A phenylalanine, set among threonines, histidines and acidic residues in a mostly helical stretch, is the most distinctive residue of the surface considered here. It belongs to the target, a stress-response A/B barrel domain-containing protein from Aspergillus, of which the sequence below may be just one domain. The binder is a nanobody. All structures and binding effects are computed estimates that only experiments could confirm.

Target sequence: MPVYHIALFKLKSDADPKSVRQWQDLAHAMVGKVPGLLELQAGPPVELTAPMAKGYDMGVVVLVDYVETLATFFTHPSHDEVHELYMQVCEQGSTIGYDIEF

Starting nanobody: QVQLQESGGGLVQPGGSLRLSCAASGSIDDSYLVGWYRQVPGKERELVATIFGDRGIIFADSARGRFTISRGNAKNTVYLQMNNLKPEDTAVYYCWSLNLLGDGKPTWGQGTQVTVSS

Modelled complex:
């Protein structure tokens, strides 16, 4: 059964916009590198519904083929690069993860 | 952030068994995804096993039916039981963990050498 791995992030007040862009780009580039990773989308809240985002500044939605593929995703070398940028630009401790199997 | 220490590696003859232990500096309860990788020099790491909740999964095809991952009673230890070992199982075995309640990087141990020599 496929899984959406959904994560919401708050950016640091002094986050470098170039680093945020690089974070998104490296996250997108994981598709094709991680076995079983089907799709990844990352971006800020859309303007129309931004108040509903409750202060979160970035959303990432990952589609994997099986729940077990999340272990491969989190431990893959391409994720290490994404994580280093995440540590630079995001507030720690406020990240929400919500996974849906369908 | 927990720290991980592997033990239980060594030299064993083909057909033998080893039990690897991964000891954490703190509790690795149900909020942690824990697993084992192995690496042969010059090759990329291979995901061997993970334990998710109480459910262990063996990822390496060659290890299926021979390896088992389990938790210890103290909730700070994970074991990899390796039976009917073969020369192709020779590698450095790394424990790793990820706090599912956090958004942090997987933590890796320093590795333990397993050598299966005919």
């Amino acid at each position: 059964m496929p899984v959406y791995h959904i994560a919401l992030f708050k950016l640091k007040s002094d986050a470098d916009p170039k680093s945020v862009r690089q974070w998104q780009d490296l996250a997108h580039a994981m598709v094709g590198k991680v076995p079983g990773l089907l799709e990844l989308q990352a971006g800020p809240p859309v303007e129309l519904t931004a108040p509903m985002a409750k202060g979160y500044d970035m959303g990432v939605v990952v589609l994997v083929d099986y729940v077990e593929t999340l272990a491969t995703f989190f431990t893959h070398p391409s994720h290490d690069e994404v994580h280093e940028l995440y540590m630079q630009v995001c507030e720690q401790g406020s990240t929400i993860g919500y996974d849906i199997e369908f | 952030q927990v720290q991980l220490q592997e033990s239980g590696g060594g030299l064993v003859q083909p057909g033998g068994s080893l039990r690897l232990s991964c000891a954490a500096s703190g509790s690795i309860d149900d909020s942690y995804l824990v697993g084992w990788y192995r690496q042969v020099p010059g090759k990329e790491r291979e995901l061997v096993a993970t334990i998710f909740g109480d459910r262990g999964i063996i990822f390496a095809d060659s290890a299926r039916g021979r390896f088992t991952i389990s938790r210890g009673n103290a909730k700070n230890t994970v074991y990899l039981q390796m039976n009917n070992l073969k020369p192709e199982d020779t590698a450095v075995y790394y424990c790793w963990s990820l706090n599912l309640l956090g958004d942090g990087k997987p933590t890796w141990g320093q590795g333990t050498q397993v050598t299966v020599s005919s």

Residues are numbered sequentially along each chain, not by an antibody scheme. Every edit is in the binder, and each mutant is made from and compared with the reference, the best design so far. The first reference is the starting nanobody, which cannot be placed on the target with confidence.

What happens when L33->F puts an aromatic ring in CDR1?

Result: The edit is predicted to be harmful. Neither the leucine nor the larger, stiffer phenylalanine gives a reliable binding position, so there are no contacts to explain the decline.

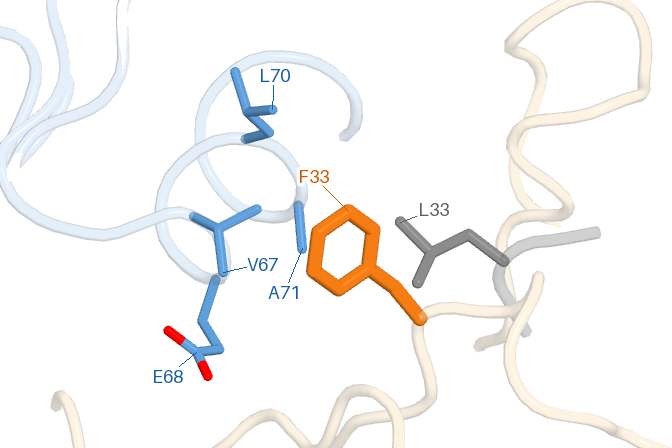
L33->F near target V67, E68, L70 and A71, with the old side chain in gray, the new one in orange and target residues in blue, as in the other close-ups. Here and below, any dashes link polar atoms that lie close in one sampled model; the text follows the consensus of the predictions, so the two can differ.

How does the nanobody fare with T50->Q and F59->Y in CDR2, plus D103->A in CDR3?

Result: Predicted binding is weaker. The mutant lengthens a polar side chain, adds a hydroxyl to a ring and removes a negative charge. Its placement stays uncertain, and no one edit can be blamed.

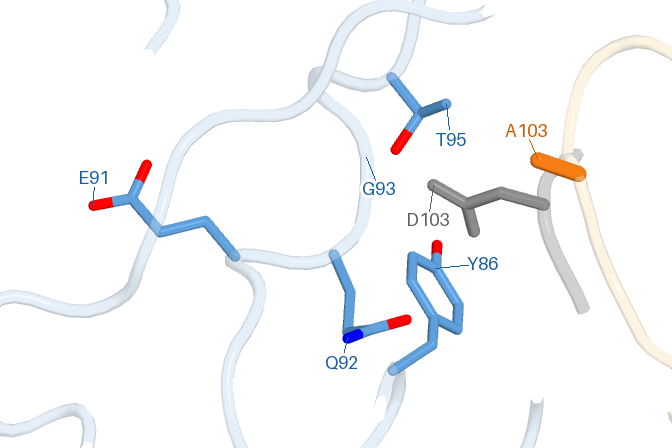
D103->A with target Y86, E91, Q92, G93 and T95.

What does D54->N, which swaps a CDR2 acid for its neutral amide, do?

Result: It is predicted to be harmless, with no real gain either. N54 forms no lasting contact with the target, which suggests that charge here matters little. The starting nanobody remains the reference.

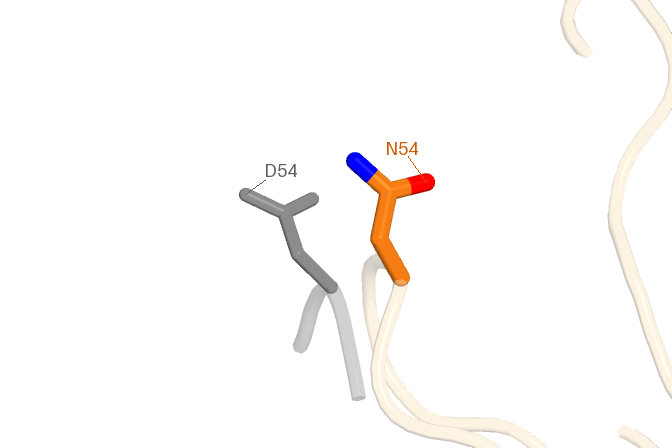
D54->N, with no target residue close enough to draw.

Suppose L33->Y in CDR1, T50->V in CDR2 and P106->Y in CDR3 come together. What follows?

Result: The modelled interface deteriorates. Tyrosines can offer both broad packing surfaces and hydrogen bonds, and valine is a nonpolar counterpart of threonine, but the mutant still finds no dependable position. The three effects cannot be separated.

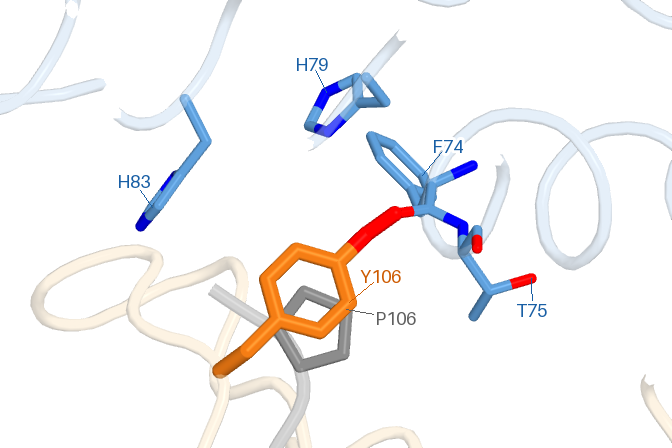
P106->Y with target F74, T75, H79 and H83.

What comes of combining F52->I in CDR2 with G104->R and P106->E in CDR3?

Result: This combination is predicted to be harmful. CDR2 loses a ring, while CDR3 trades flexible glycine and rigid proline for long, charged residues. That could reshape the loop, though the complex is too uncertain to tell.

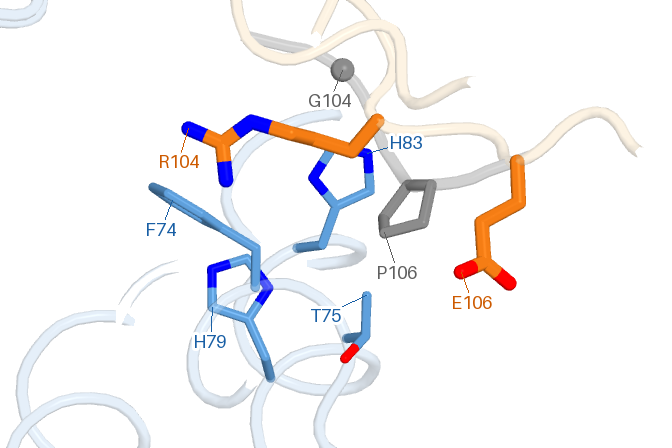
G104->R and P106->E with target F74, T75, H79 and H83.

And what does P106->E do alone?

Result: Predicted binding is again weaker, so this edit is enough to cause a decline. There is no trustworthy arrangement to inspect, but proline restricts the backbone, and replacing it may loosen CDR3.

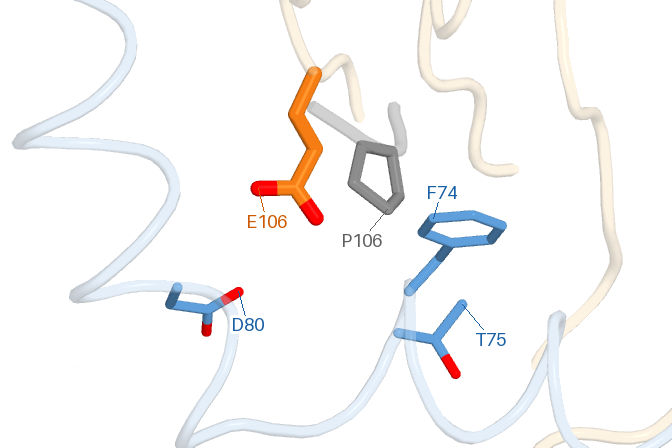
P106->E with target F74, T75 and D80.

How does G104->H, a polar ring in place of a CDR3 glycine, affect the design?

Result: The prediction is essentially unchanged. The nanobody lacks a settled position with either residue, so this says little about what the target prefers here.

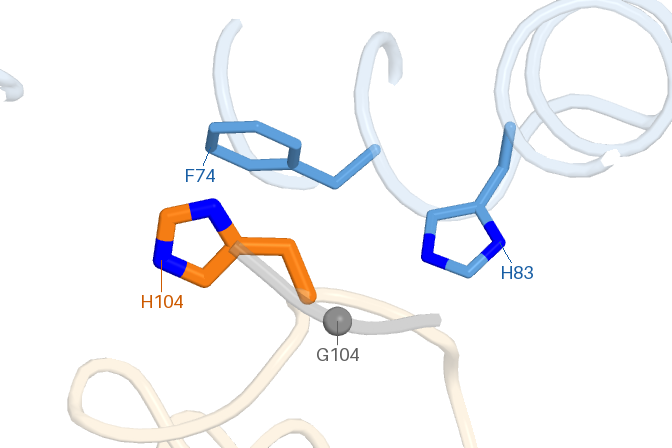
G104->H with target F74 and H83.

What is the effect of shrinking a hydrophobic CDR2 side chain with F52->V?

Result: The edit is predicted to be harmless. V52 has no persistent partner on the target, and the aromatic ring seems dispensable at this stage. The reference is still the starting nanobody.

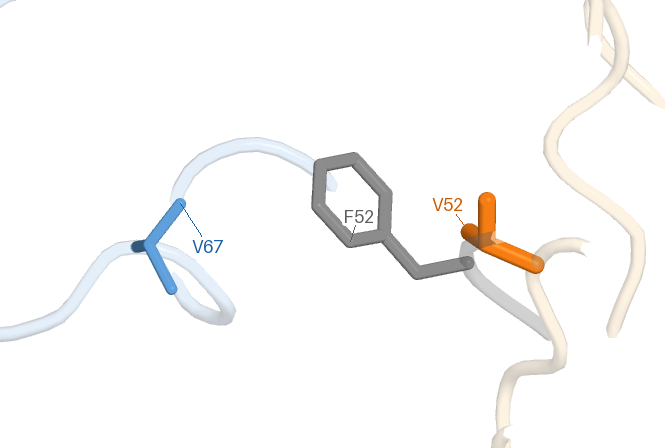
F52->V with target V67.

What happens with I57->T, which makes a branched CDR2 residue smaller and more polar?

Result: Predicted binding is much stronger, and this mutant becomes the reference. The nanobody now takes up a defined position. Binder K105 forms a salt bridge with target E84, binder I58 and P106 rest against target E68 and T75 respectively, and the backbone of binder D103 hydrogen-bonds to target H83.

T57 itself makes no consistent contact, so its own contacts do not explain the gain. It may act indirectly, through the shape of CDR2.

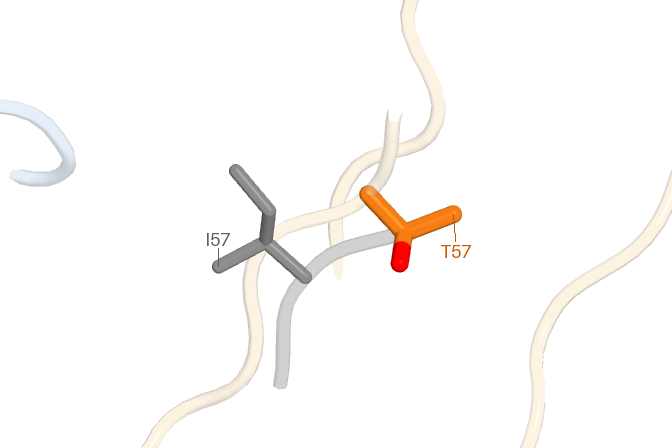
I57->T, with the earlier binder superposed on the mutant's pose and no target residue close enough to draw.

With T57 in place, how does L33->F fare?

Result: The modelled interface deteriorates sharply. L33 has no regular contact to lose, yet with F33 the nanobody can no longer be placed reliably. Perhaps the ring is hard to accommodate among the reference's other residues.

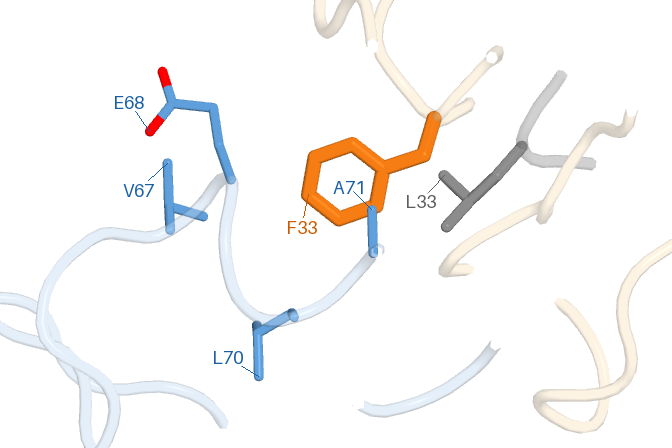
L33->F with target V67, E68, L70 and A71.

What does K105->V, a short nonpolar residue in place of a CDR3 lysine, do to the reference?

Result: It is predicted to be very harmful. Valine cannot replace the lysine's salt bridge with target E84, and the defined position is lost. That charge pair plausibly helps anchor this arrangement.

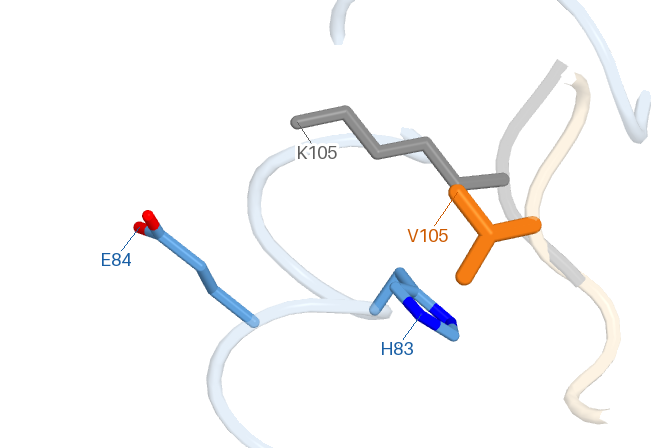
K105->V with target H83 and E84.

What if L33->F is accompanied by V34->M in CDR1 and G53->R in CDR2?

Result: Predicted binding is weaker, and the reference stays as it is. The nanobody shifts, and F33, unlike the leucine, lies against target E68 and A71. Neither position 34 nor 53 holds a contact before or after.

In the binder's framework, Y37 gains a hydrogen bond to the backbone of target T75, and R45 gains a salt bridge with target D80, while binder I58 leaves target E68. New contacts evidently do not guarantee a better design, and these do not account for the decline.

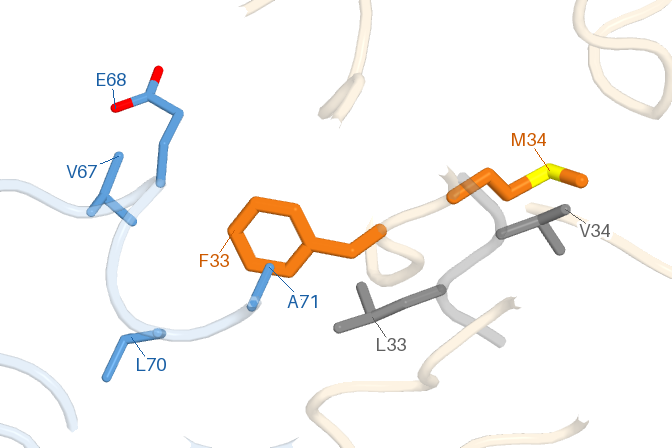
L33->F and V34->M with target V67, E68, L70 and A71.

How do L33->F, F52->H and K105->V behave as a set?

Result: The modelled interface improves, and all three edits enter the reference. The nanobody again shifts. F33 gains contact with target E68 and A71, where its flat ring can cover the alanine's methyl group and the glutamate's carbon stem. H52 grazes target E68, where F52 had no stable contact. V105 gives up the salt bridge with target E84 and brushes target H83.

Binder Y37 now hydrogen-bonds to the backbone of target T75 and H76, and binder E44 meets target P77. The contacts of binder I58 with target E68 and of binder D103 with target H83 disappear.

L33->F and K105->V are each predicted to be very harmful alone, so their value depends on context, perhaps because the shifted position no longer needs the lysine. F52->H is not tested alone, and no single edit can take the credit.

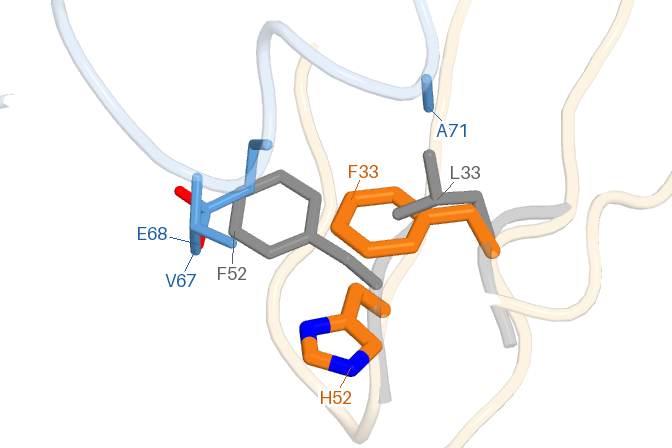
L33->F and F52->H with target V67, E68 and A71, the earlier binder superposed on the mutant's pose.

What does V34->M contribute by itself to this reference?

Result: The edit is predicted to be helpful and is carried forward. Neither valine nor methionine keeps in touch with the target, so contacts offer no explanation. This position usually points into the nanobody's core, where a longer, flexible side chain might adjust the support for neighbouring F33. Any such benefit depends on context, since the earlier triple mutant containing M34 fares worse than its reference.

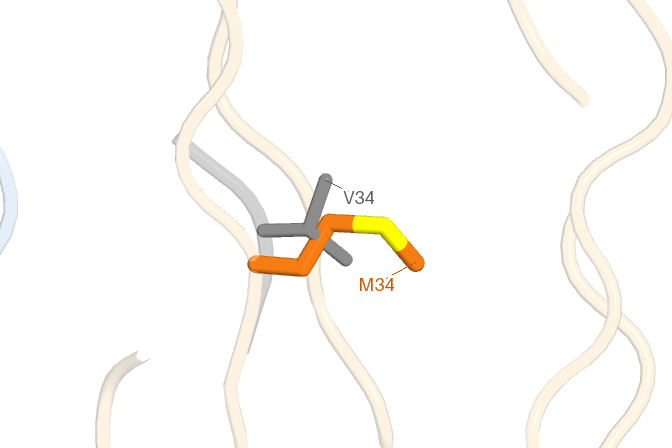
V34->M, with no target residue close enough to draw.

What follows when G53->R adds a long, positive side chain to CDR2?

Result: Predicted binding stays about level, and the edit is not kept. Like the glycine, R53 has no sustained contact. Elsewhere, binder R55 settles against target V67 and E68, and binder I58 returns to target E68, while binder L47 leaves target T72. These changes may roughly cancel.

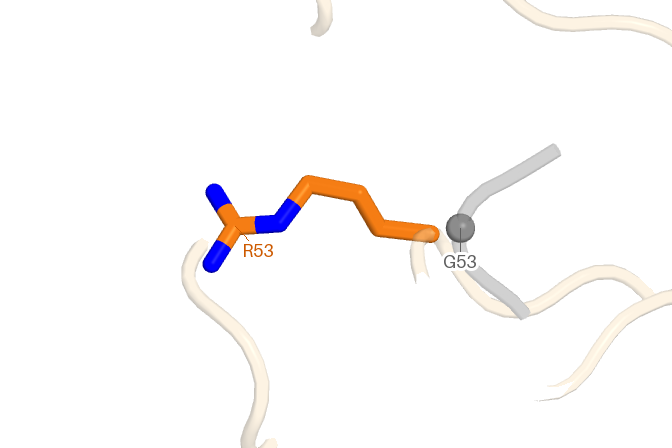
G53->R, with no target residue close enough to draw.

How does the reference respond to P106->L in CDR3?

Result: Predicted binding is far weaker. P106 sits against target T75, and with leucine the nanobody loses its defined position. Leucine is nonpolar too, so hydrophobicity alone appears insufficient. Together with the decline for glutamate, this suggests that proline's compact shape or its restraint on the loop matters.

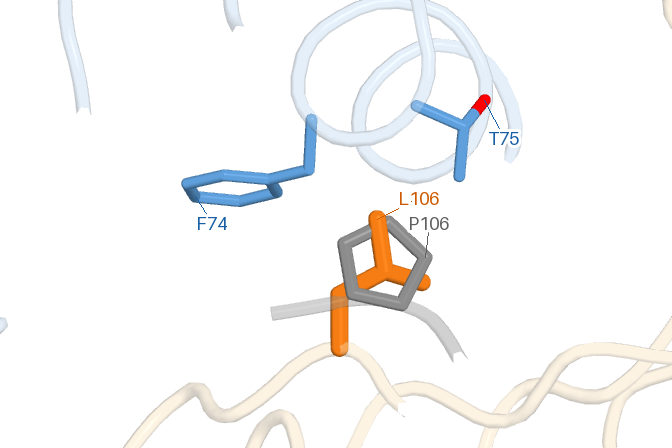
P106->L with target F74 and T75.

The best design overall carries L33->F, V34->M, F52->H, I57->T and K105->V. Its predicted binding is far stronger than that of the starting nanobody, although the modelled interface is only moderately confident.

Final nanobody: QVQLQESGGGLVQPGGSLRLSCAASGSIDDSYFMGWYRQVPGKERELVATIHGDRGTIFADSARGRFTISRGNAKNTVYLQMNNLKPEDTAVYYCWSLNLLGDGVPTWGQGTQVTVSS

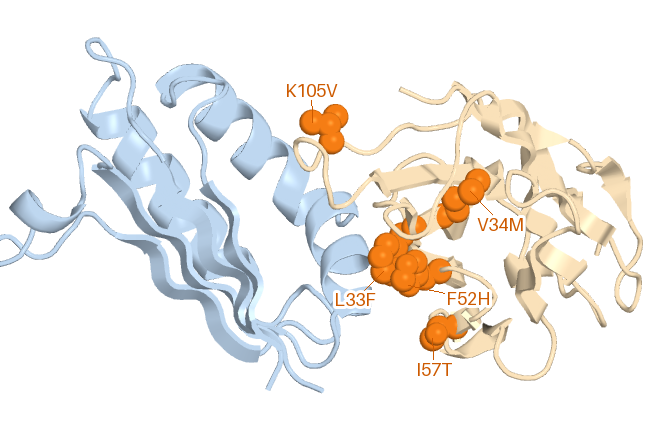
The whole final complex, with the target in pale blue, the binder in pale orange and the side chains that differ from the start as orange spheres.

What, then, does this target want from a binder? The predictions favor aromatic and aliphatic side chains covering its helical surface, centred on target T75. Binder Y37, W96, P106 and W108 surround that threonine. Binder F33, W96 and L98 cover target A71, with F33 also reaching target E68. Binder L98 and L100 meet target F74, binder L47 meets target T72, and the small, nonpolar binder V105 rests on target H83.

The framework supplies the polar anchors. Binder Y37 hydrogen-bonds to target T75 and to the backbone of both T75 and H76, a role suited to a ring with a hydroxyl. Binder R45 bonds to the T75 backbone, pairs its positive charge with target D80 and, along with binder E44, lies against target P77. Most of these binder residues are never edited, so their roles are inferred from the model alone.

The predictions also favor threonine at binder position 57 and, in the final arrangement, methionine at 34, although neither steadily contacts the target. They favor keeping F33, H52 and V105 as a set, and argue against introducing F33 or V105 alone or replacing P106.